Side-chain swaps in a minibinder against a Sphingobium DUF86 protein

The target is a DUF86 domain-containing protein from Sphingobium.

Target sequence: MRIADRDANRLELILQLIADIERRLATMTIEMFLADRDERDLTAYRLATIGEETRQLSDALKNRHDLPWIQIYGMRNVVFHDYVSVDPDLIWGVAKSRLAALEAMCRAELDQHPS

Starting binder sequence: SELEKRVKGVNPVYSFLKLRKGEATEKQAGVIILFLLRLAEKMKREKDRDKFSIKVIRKLVKKLKKIVKDDPELKEKAEEILRIINQ

Structure prediction before any mutation:
């Protein structure tokens, strides 16, 4: 797989994870979310994976976009050490407010590399 | 359960990230297996098959089985996940 193809595969995964978060949370209130451990853990997993996949995108791709890259990588902050539970209010806040610019970037890049 | 006591205090989300990096310990693999089993049972019971990707679950279980190959209890739990999602 070429370097450009590896970026495209990561972008597709990021978009799928964002879509999964949006789909699962679209019908939830924060109260429902706080009461549902599985949805909290799945959302935290998706956010942390998004942050790590974004970190692994090539520098060439990142240099084409003026995004808050350090803040995006920091979505891994919803993941604490093995012995500490993730903060569900933080997870909800990130999931509801921090994904739009990243989503737009992923779509723009994939439009120029349609695989 | 005794298995749940064994993995108590281990964060499943962090364990997932370690697994993706190829760095998961046997204890972390156990945490993920228990999480996926609970998830698979809930997906079947609630008929909510899009809660988490079945394709991703299969890939994760394949990796997890390699890590826990010498632990019969965890191997059986990993096979149970596959039985549930293949229905």
């Amino acid at each position: 797989m070429r370097i450009a193809d590896r970026d495209a595969n990561r972008l597709e995964l990021i978009l799928q994870l964002i879509a999964d978060i949006e789909r699962r949370l679209a019908t939830m209130t924060i109260e429902m979310f706080l009461a549902d451990r599985d949805e909290r853990d799945l959302t935290a997993y998706r956010l942390a994976t998004i942050g790590e996949e974004t970190r692994q995108l090539s520098d060439a791709l990142k240099n084409r976009h003026d995004l808050p890259w350090i803040q995006i990588y920091g979505m891994r902050n919803v993941v604490f050490h093995d012995y500490v539970s993730v903060d569900p209010d933080l997870i909800w806040g990130v999931a509801k407010s921090r994904l739009a610019a990243l989503e737009a970037m992923c779509r723009a890049e994939l439009d120029q590399h349609p695989s | 359960s005794e298995l749940e006591k064994r993995v108590k205090g281990v964060n499943p989300v962090y364990s997932f990230l370690k697994l993706r990096k190829g760095e998961a310990t046997e204890k972390q693999a156990g945490v993920i297996i228990l999480f996926l089993l609970r998830l698979a049972e809930k997906m079947k019971r609630e008929k909510d098959r899009d809660k988490f990707s079945i394709k991703v679950i299969r890939k994760l279980v394949k990796k997890l089985k390699k890590i826990v190959k010498d632990d019969p209890e965890l191997k059986e739990k990993a096979e149970e996940i596959l039985r549930i999602i293949n229905q």

All structures and binding outcomes here are computed, and only experiments could confirm them.

The first variant carries Lys42→Arg, at a position in the binder's third helix where lysine forms salt bridges with target Asp36 and Asp38. The prediction is a better binder. Arginine pairs with the same aspartates, and its broad guanidinium group may bridge them more comfortably than lysine's compact amino group. This variant becomes the incumbent, the best design so far and the one on which further swaps are made.

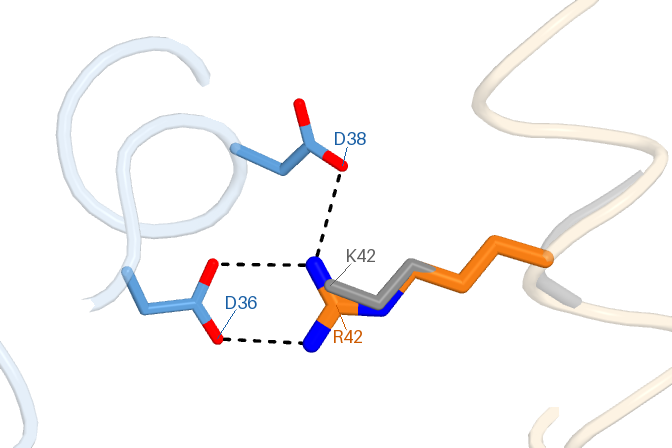
Binder Lys42→Arg, with the old side chain in gray, the new one in orange, and target Asp36 and Asp38 in blue. Only one of the repeated predictions is pictured each time, with dashes for its possible hydrogen bonds; the text follows the consensus of the predictions, so the two can differ.

Phe52→Ile changes a binder loop residue that rests against target Leu42 and Tyr45. Predicted binding falls sharply relative to the incumbent. No reliable bound arrangement emerges, so new contacts cannot be assigned. With the surrounding residues as they are, the smaller, branched isoleucine may fail to cover the surface that the ring covered.

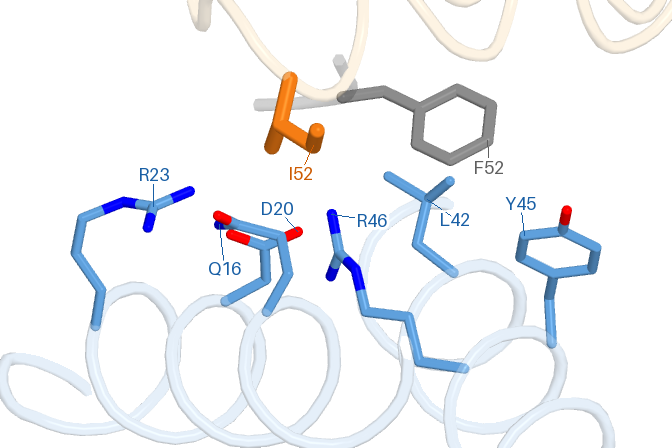
Phe52→Ile overlaid on the earlier pose, near target Leu42, Tyr45 and Arg46.

Val13→Lys alters the binder's second helix, where valine nestles among target Asp41, Ala44, Tyr45 and Val79. Modelled engagement of the target wanes drastically, and the binder's placement becomes uncertain. This snug, largely nonpolar site probably cannot accommodate a long, charged side chain, even with an aspartate nearby.

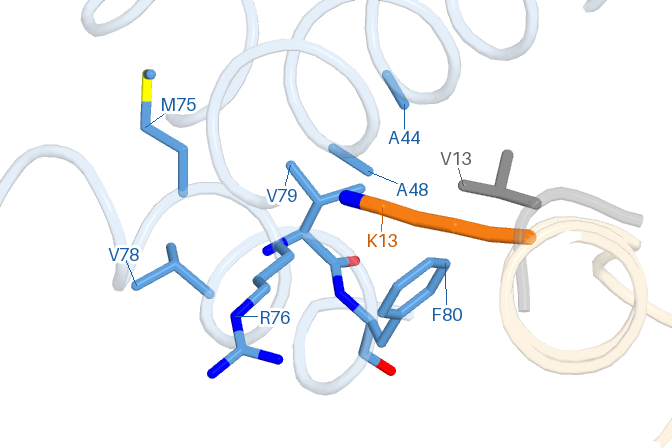
Val13→Lys overlaid on the earlier pose, with target residues including Ala44, Ala48 and Val79.

Next along that helix, Tyr14→Lys replaces a ring that only grazes target Phe80. The variant is expected to bind far less strongly, and it yields no dependable complex. So light a contact does not explain so large a loss, though a charge may be unwelcome beside the target's aromatic ring.

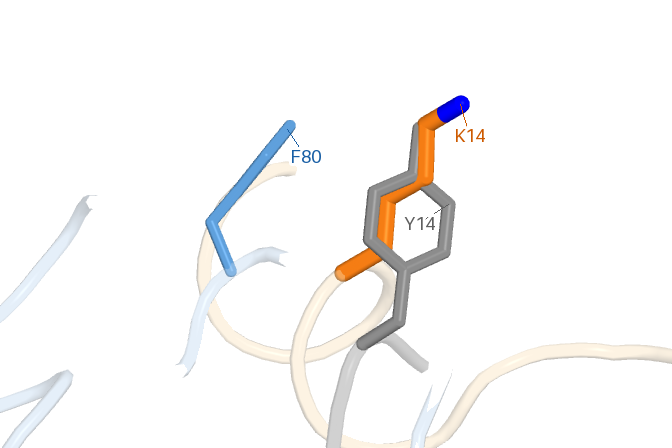
Tyr14→Lys beside target Phe80.

Arg20→Met + Arg38→Tyr + Arg42→Val changes both helices together. Binder Arg20 lies against target Tyr45 and Thr49 and pairs with Glu53, binder Arg38 pairs with target Asp38, and binder Arg42 with target Asp36 and Asp38. The model suggests that affinity ends up much lower than before, with no clear binding position. Neutral replacements cannot form these salt bridges, which is a likely cause, but the loss cannot be assigned to any one swap.

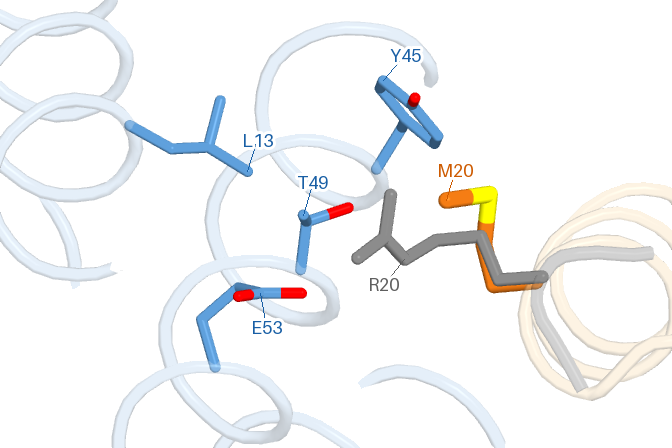
Arg20→Met overlaid on the earlier pose, with target Leu13, Tyr45, Thr49 and Glu53.

Phe16→Gln exchanges a ring on the binder's second helix that leans on target Tyr45. The swap leaves the predicted hold on the target much looser, and the new contacts are unresolved. A small polar amide is presumably a poor substitute for ring-against-ring packing in this setting.

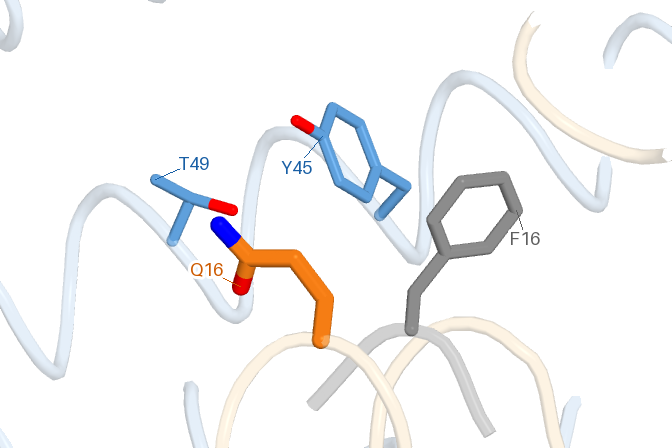
Phe16→Gln near target Tyr45 and Thr49.

Phe52→Trp puts a larger ring where the binder loop meets target Leu42 and Tyr45. The computed result is a much worse binder that cannot be placed reliably. The indole may be too bulky for the space. Together with the isoleucine result, this suggests that being hydrophobic or aromatic is not enough here, and that shape matters.

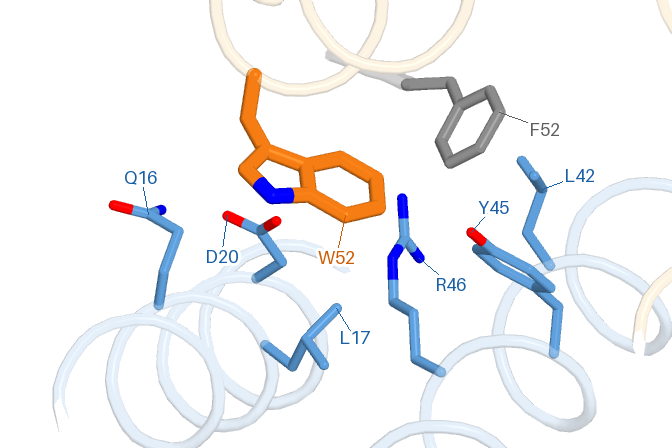
Phe52→Trp overlaid on the earlier pose, with target residues including Leu42, Tyr45 and Arg46.

Leu17→Met changes a residue of the binder's second helix that touches target Ala48. Predicted binding goes up against the incumbent. Methionine touches the same alanine, so the contacts alone do not explain the gain, but its flexible, unbranched chain may settle more closely against the target helix. Met17 joins Arg42 in the new incumbent.

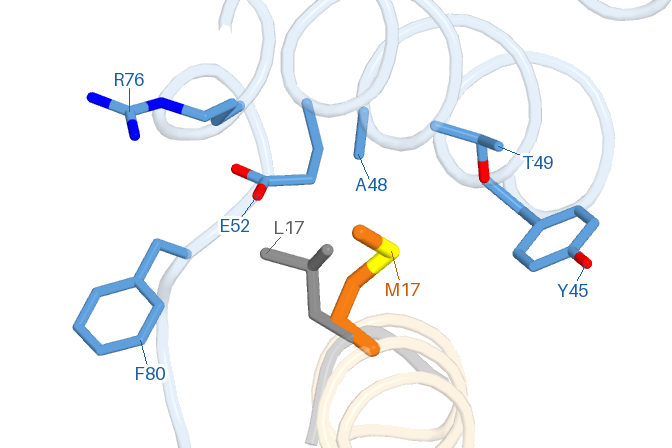
Leu17→Met with target Ala48 and nearby residues including Tyr45, Thr49 and Phe80.

Phe16→Arg returns to the binder ring that lies against target Tyr45. Engagement of the target fades steeply in the prediction, leaving no well-defined complex. As with glutamine, giving up the aromatic contact appears costly while the rest of the interface stays as it is.

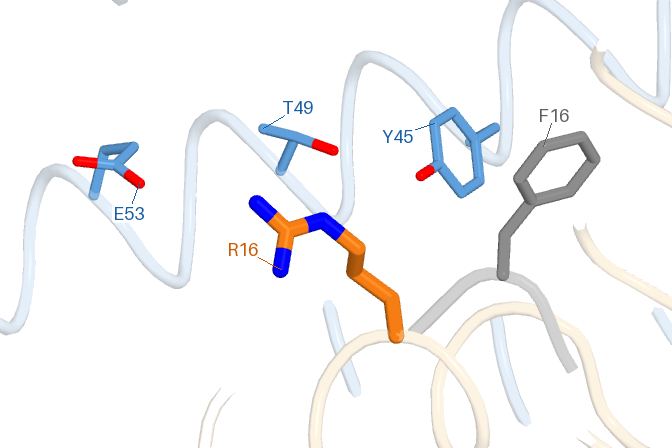
Phe16→Arg near target Tyr45, Thr49 and Glu53.

Leu39→Val shortens a side chain on the binder's third helix that meets target Leu42. This variant is predicted to bind much less strongly, and its position on the target is unsettled. Valine may not reach the target leucine, and its branching close to the backbone also suits a helix less well.

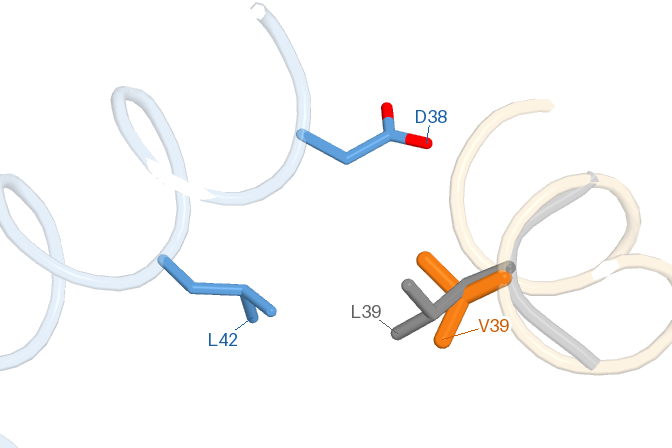
Leu39→Val overlaid on the earlier pose, beside target Asp38 and Leu42.

Tyr14→Lys + Arg42→Lys + Phe52→Ile alters binder residues that respectively touch target Phe80, pair with Asp36 and Asp38, and cover Leu42 and Tyr45. The model puts affinity far below the incumbent's and offers no trustworthy contacts. Each incoming residue was the less favored choice in an earlier single comparison, so all three may contribute.

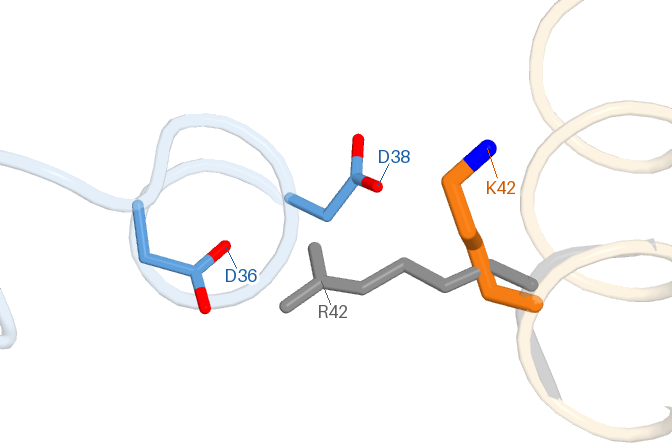
Arg42→Lys overlaid on the earlier pose, with target Asp36 and Asp38.

In Gly9→Glu + Arg20→Lys + Phe52→Ala, the binder's loop glycine starts out just brushing target Tyr83. The arginine contacts target Thr49 and pairs with Glu53, while the phenylalanine sits on target Leu42 and Tyr45. Together the swaps leave the modelled grip far looser, with no settled binding position. Trimming the ring to a methyl group could leave a gap, although the shorter lysine or the loss of glycine's flexibility could also be responsible.

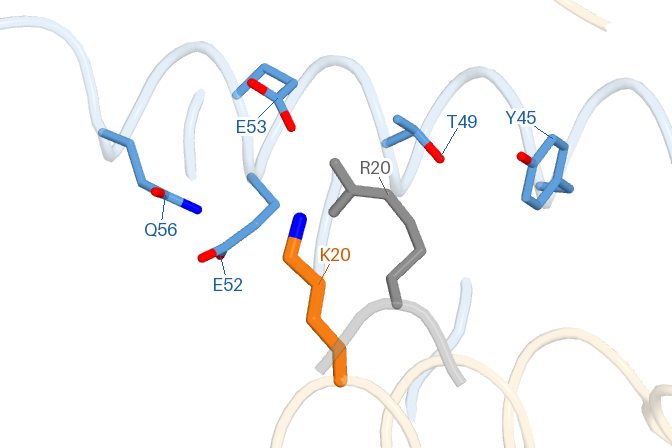
Arg20→Lys with target residues including Tyr45, Thr49 and Glu53.

Phe16→Arg + Lys51→Leu + Phe52→Ile replaces both binder rings that touch target Tyr45, of which Phe52 also touches target Leu42. Binder Lys51, in the loop, lies against target Arg24 and Leu42, pairs with Glu39, and hydrogen bonds through its backbone to Arg46. The prediction is a better binder, and all three swaps pass into the incumbent.

Binder Arg16 now lies against target Tyr45, and binder Ile52 touches only target Leu42. Leu51 keeps the lysine's packing and backbone hydrogen bond, giving up the salt bridge but also removing a positive charge from beside target Arg24. Elsewhere, binder Tyr14 gains contact with target Val79 and His81, binder Arg20 with target Tyr45, and binder Asp50 loses its salt bridge to target Arg24. Phe16→Arg and Phe52→Ile were each strongly disfavored alone, so their effects evidently depend on context. Relief of charge repulsion by Leu51 may let the interface settle differently, but no variant isolates that swap.

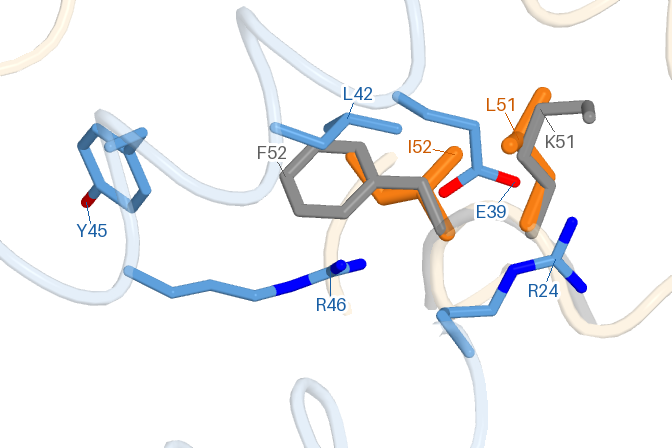
Lys51→Leu + Phe52→Ile with target Arg24, Glu39, Leu42, Tyr45 and Arg46.

Arg16→Val shortens the binder side chain now resting on target Tyr45. Computed binding is down against the incumbent. Valine still touches the tyrosine, but binder Arg20 trades its salt bridge to target Glu53 for a hydrogen bond to Thr49, and binder Asn11 loses contact with target Asp82 and the Val84 backbone. Binder Arg38 gains contact with target Arg37 and a salt bridge to Asp41. The binder seems to shift, losing more than it gains, and Arg16 stays.

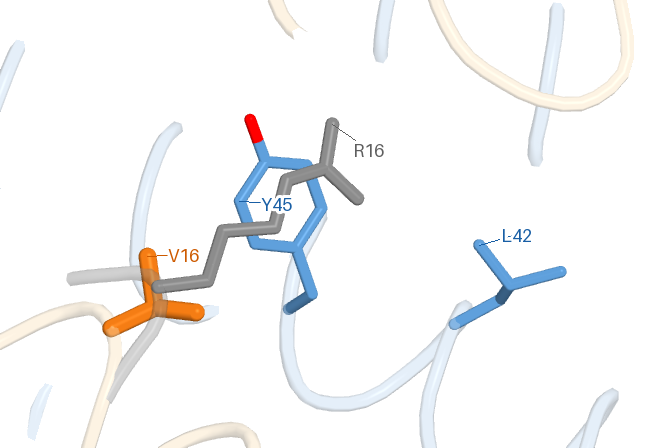
Arg16→Val near target Leu42 and Tyr45.

Tyr14→Phe removes the hydroxyl from a binder ring that now lies along target Val79, Phe80, His81 and Asp82. Predicted engagement persists about unchanged, so the incumbent keeps tyrosine. Phenylalanine touches the same stretch of target loop, with some contacts rearranged around binder Arg20 and Asp50. Given the earlier result with lysine, the ring probably matters more than the hydroxyl.

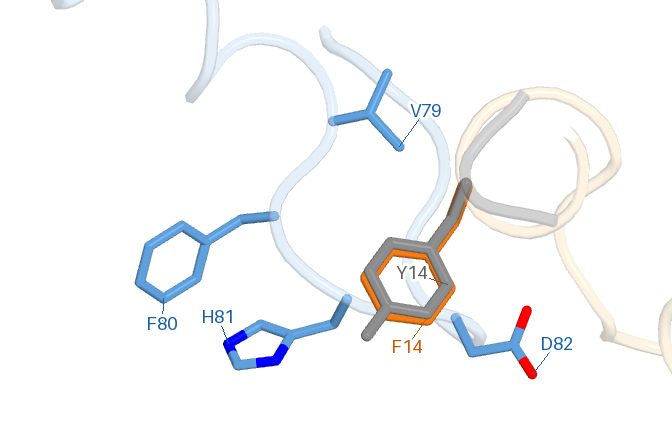
Tyr14→Phe alongside target Val79, Phe80, His81 and Asp82.

Arg42→Asn replaces the binder arginine that pairs with target Asp36 and Asp38 while sitting near the like charge of target Arg24. The variant is expected to bind far less strongly, and no credible complex is found. Short, neutral asparagine cannot make the salt bridges, and their loss likely outweighs any relief from repulsion.

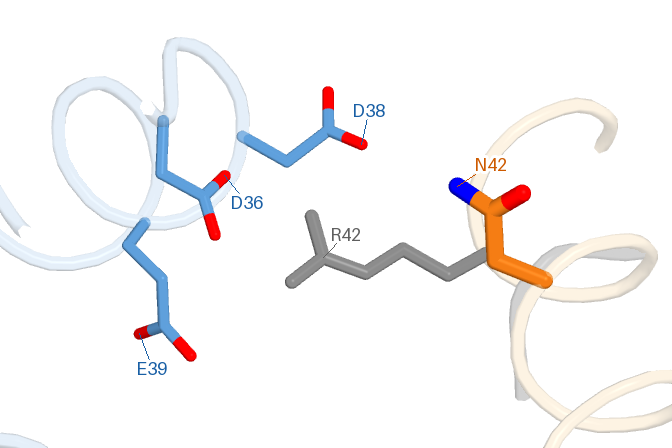
Arg42→Asn overlaid on the earlier pose, with target Asp36, Asp38 and Glu39.

The best design overall carries Phe16→Arg + Leu17→Met + Lys42→Arg + Lys51→Leu + Phe52→Ile. It is predicted to bind far better than the starting design, and its interface is modelled with confidence.

Final binder sequence: SELEKRVKGVNPVYSRMKLRKGEATEKQAGVIILFLLRLAERMKREKDRDLISIKVIRKLVKKLKKIVKDDPELKEKAEEILRIINQ

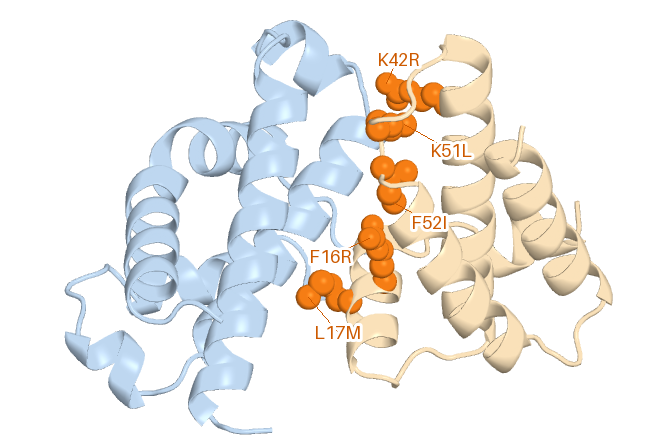
The whole final complex, with the target in pale blue, the binder in pale orange, and side chains that differ from the start as orange spheres.

Against this target, the predictions favor a closely fitted nonpolar center flanked by positive charges. In the center they favor a small hydrophobic residue at binder position 13, an aromatic ring at 14 along the target loop from Val79 to Asp82, and methionine at 17 over target Ala48. Binder Phe35 and Leu39 cover target Leu42, with leucine preferred to valine at 39. At the edges, arginine is the favored residue at binder position 42 for target Asp36 and Asp38. Binder Arg20 and Arg38 add salt bridges to target Glu53 and Asp38, though neither is tested alone.

Binder positions 16, 51 and 52 are best chosen as a set. With lysine at 51, the predictions favor phenylalanine at both 16 and 52, but Arg16, Leu51 and Ile52 together do better still. They disfavor lysine at 13 or 14, valine at 16, a short neutral residue at 42, tryptophan at 52, and wholesale removal of the arginines that face the target's acidic residues.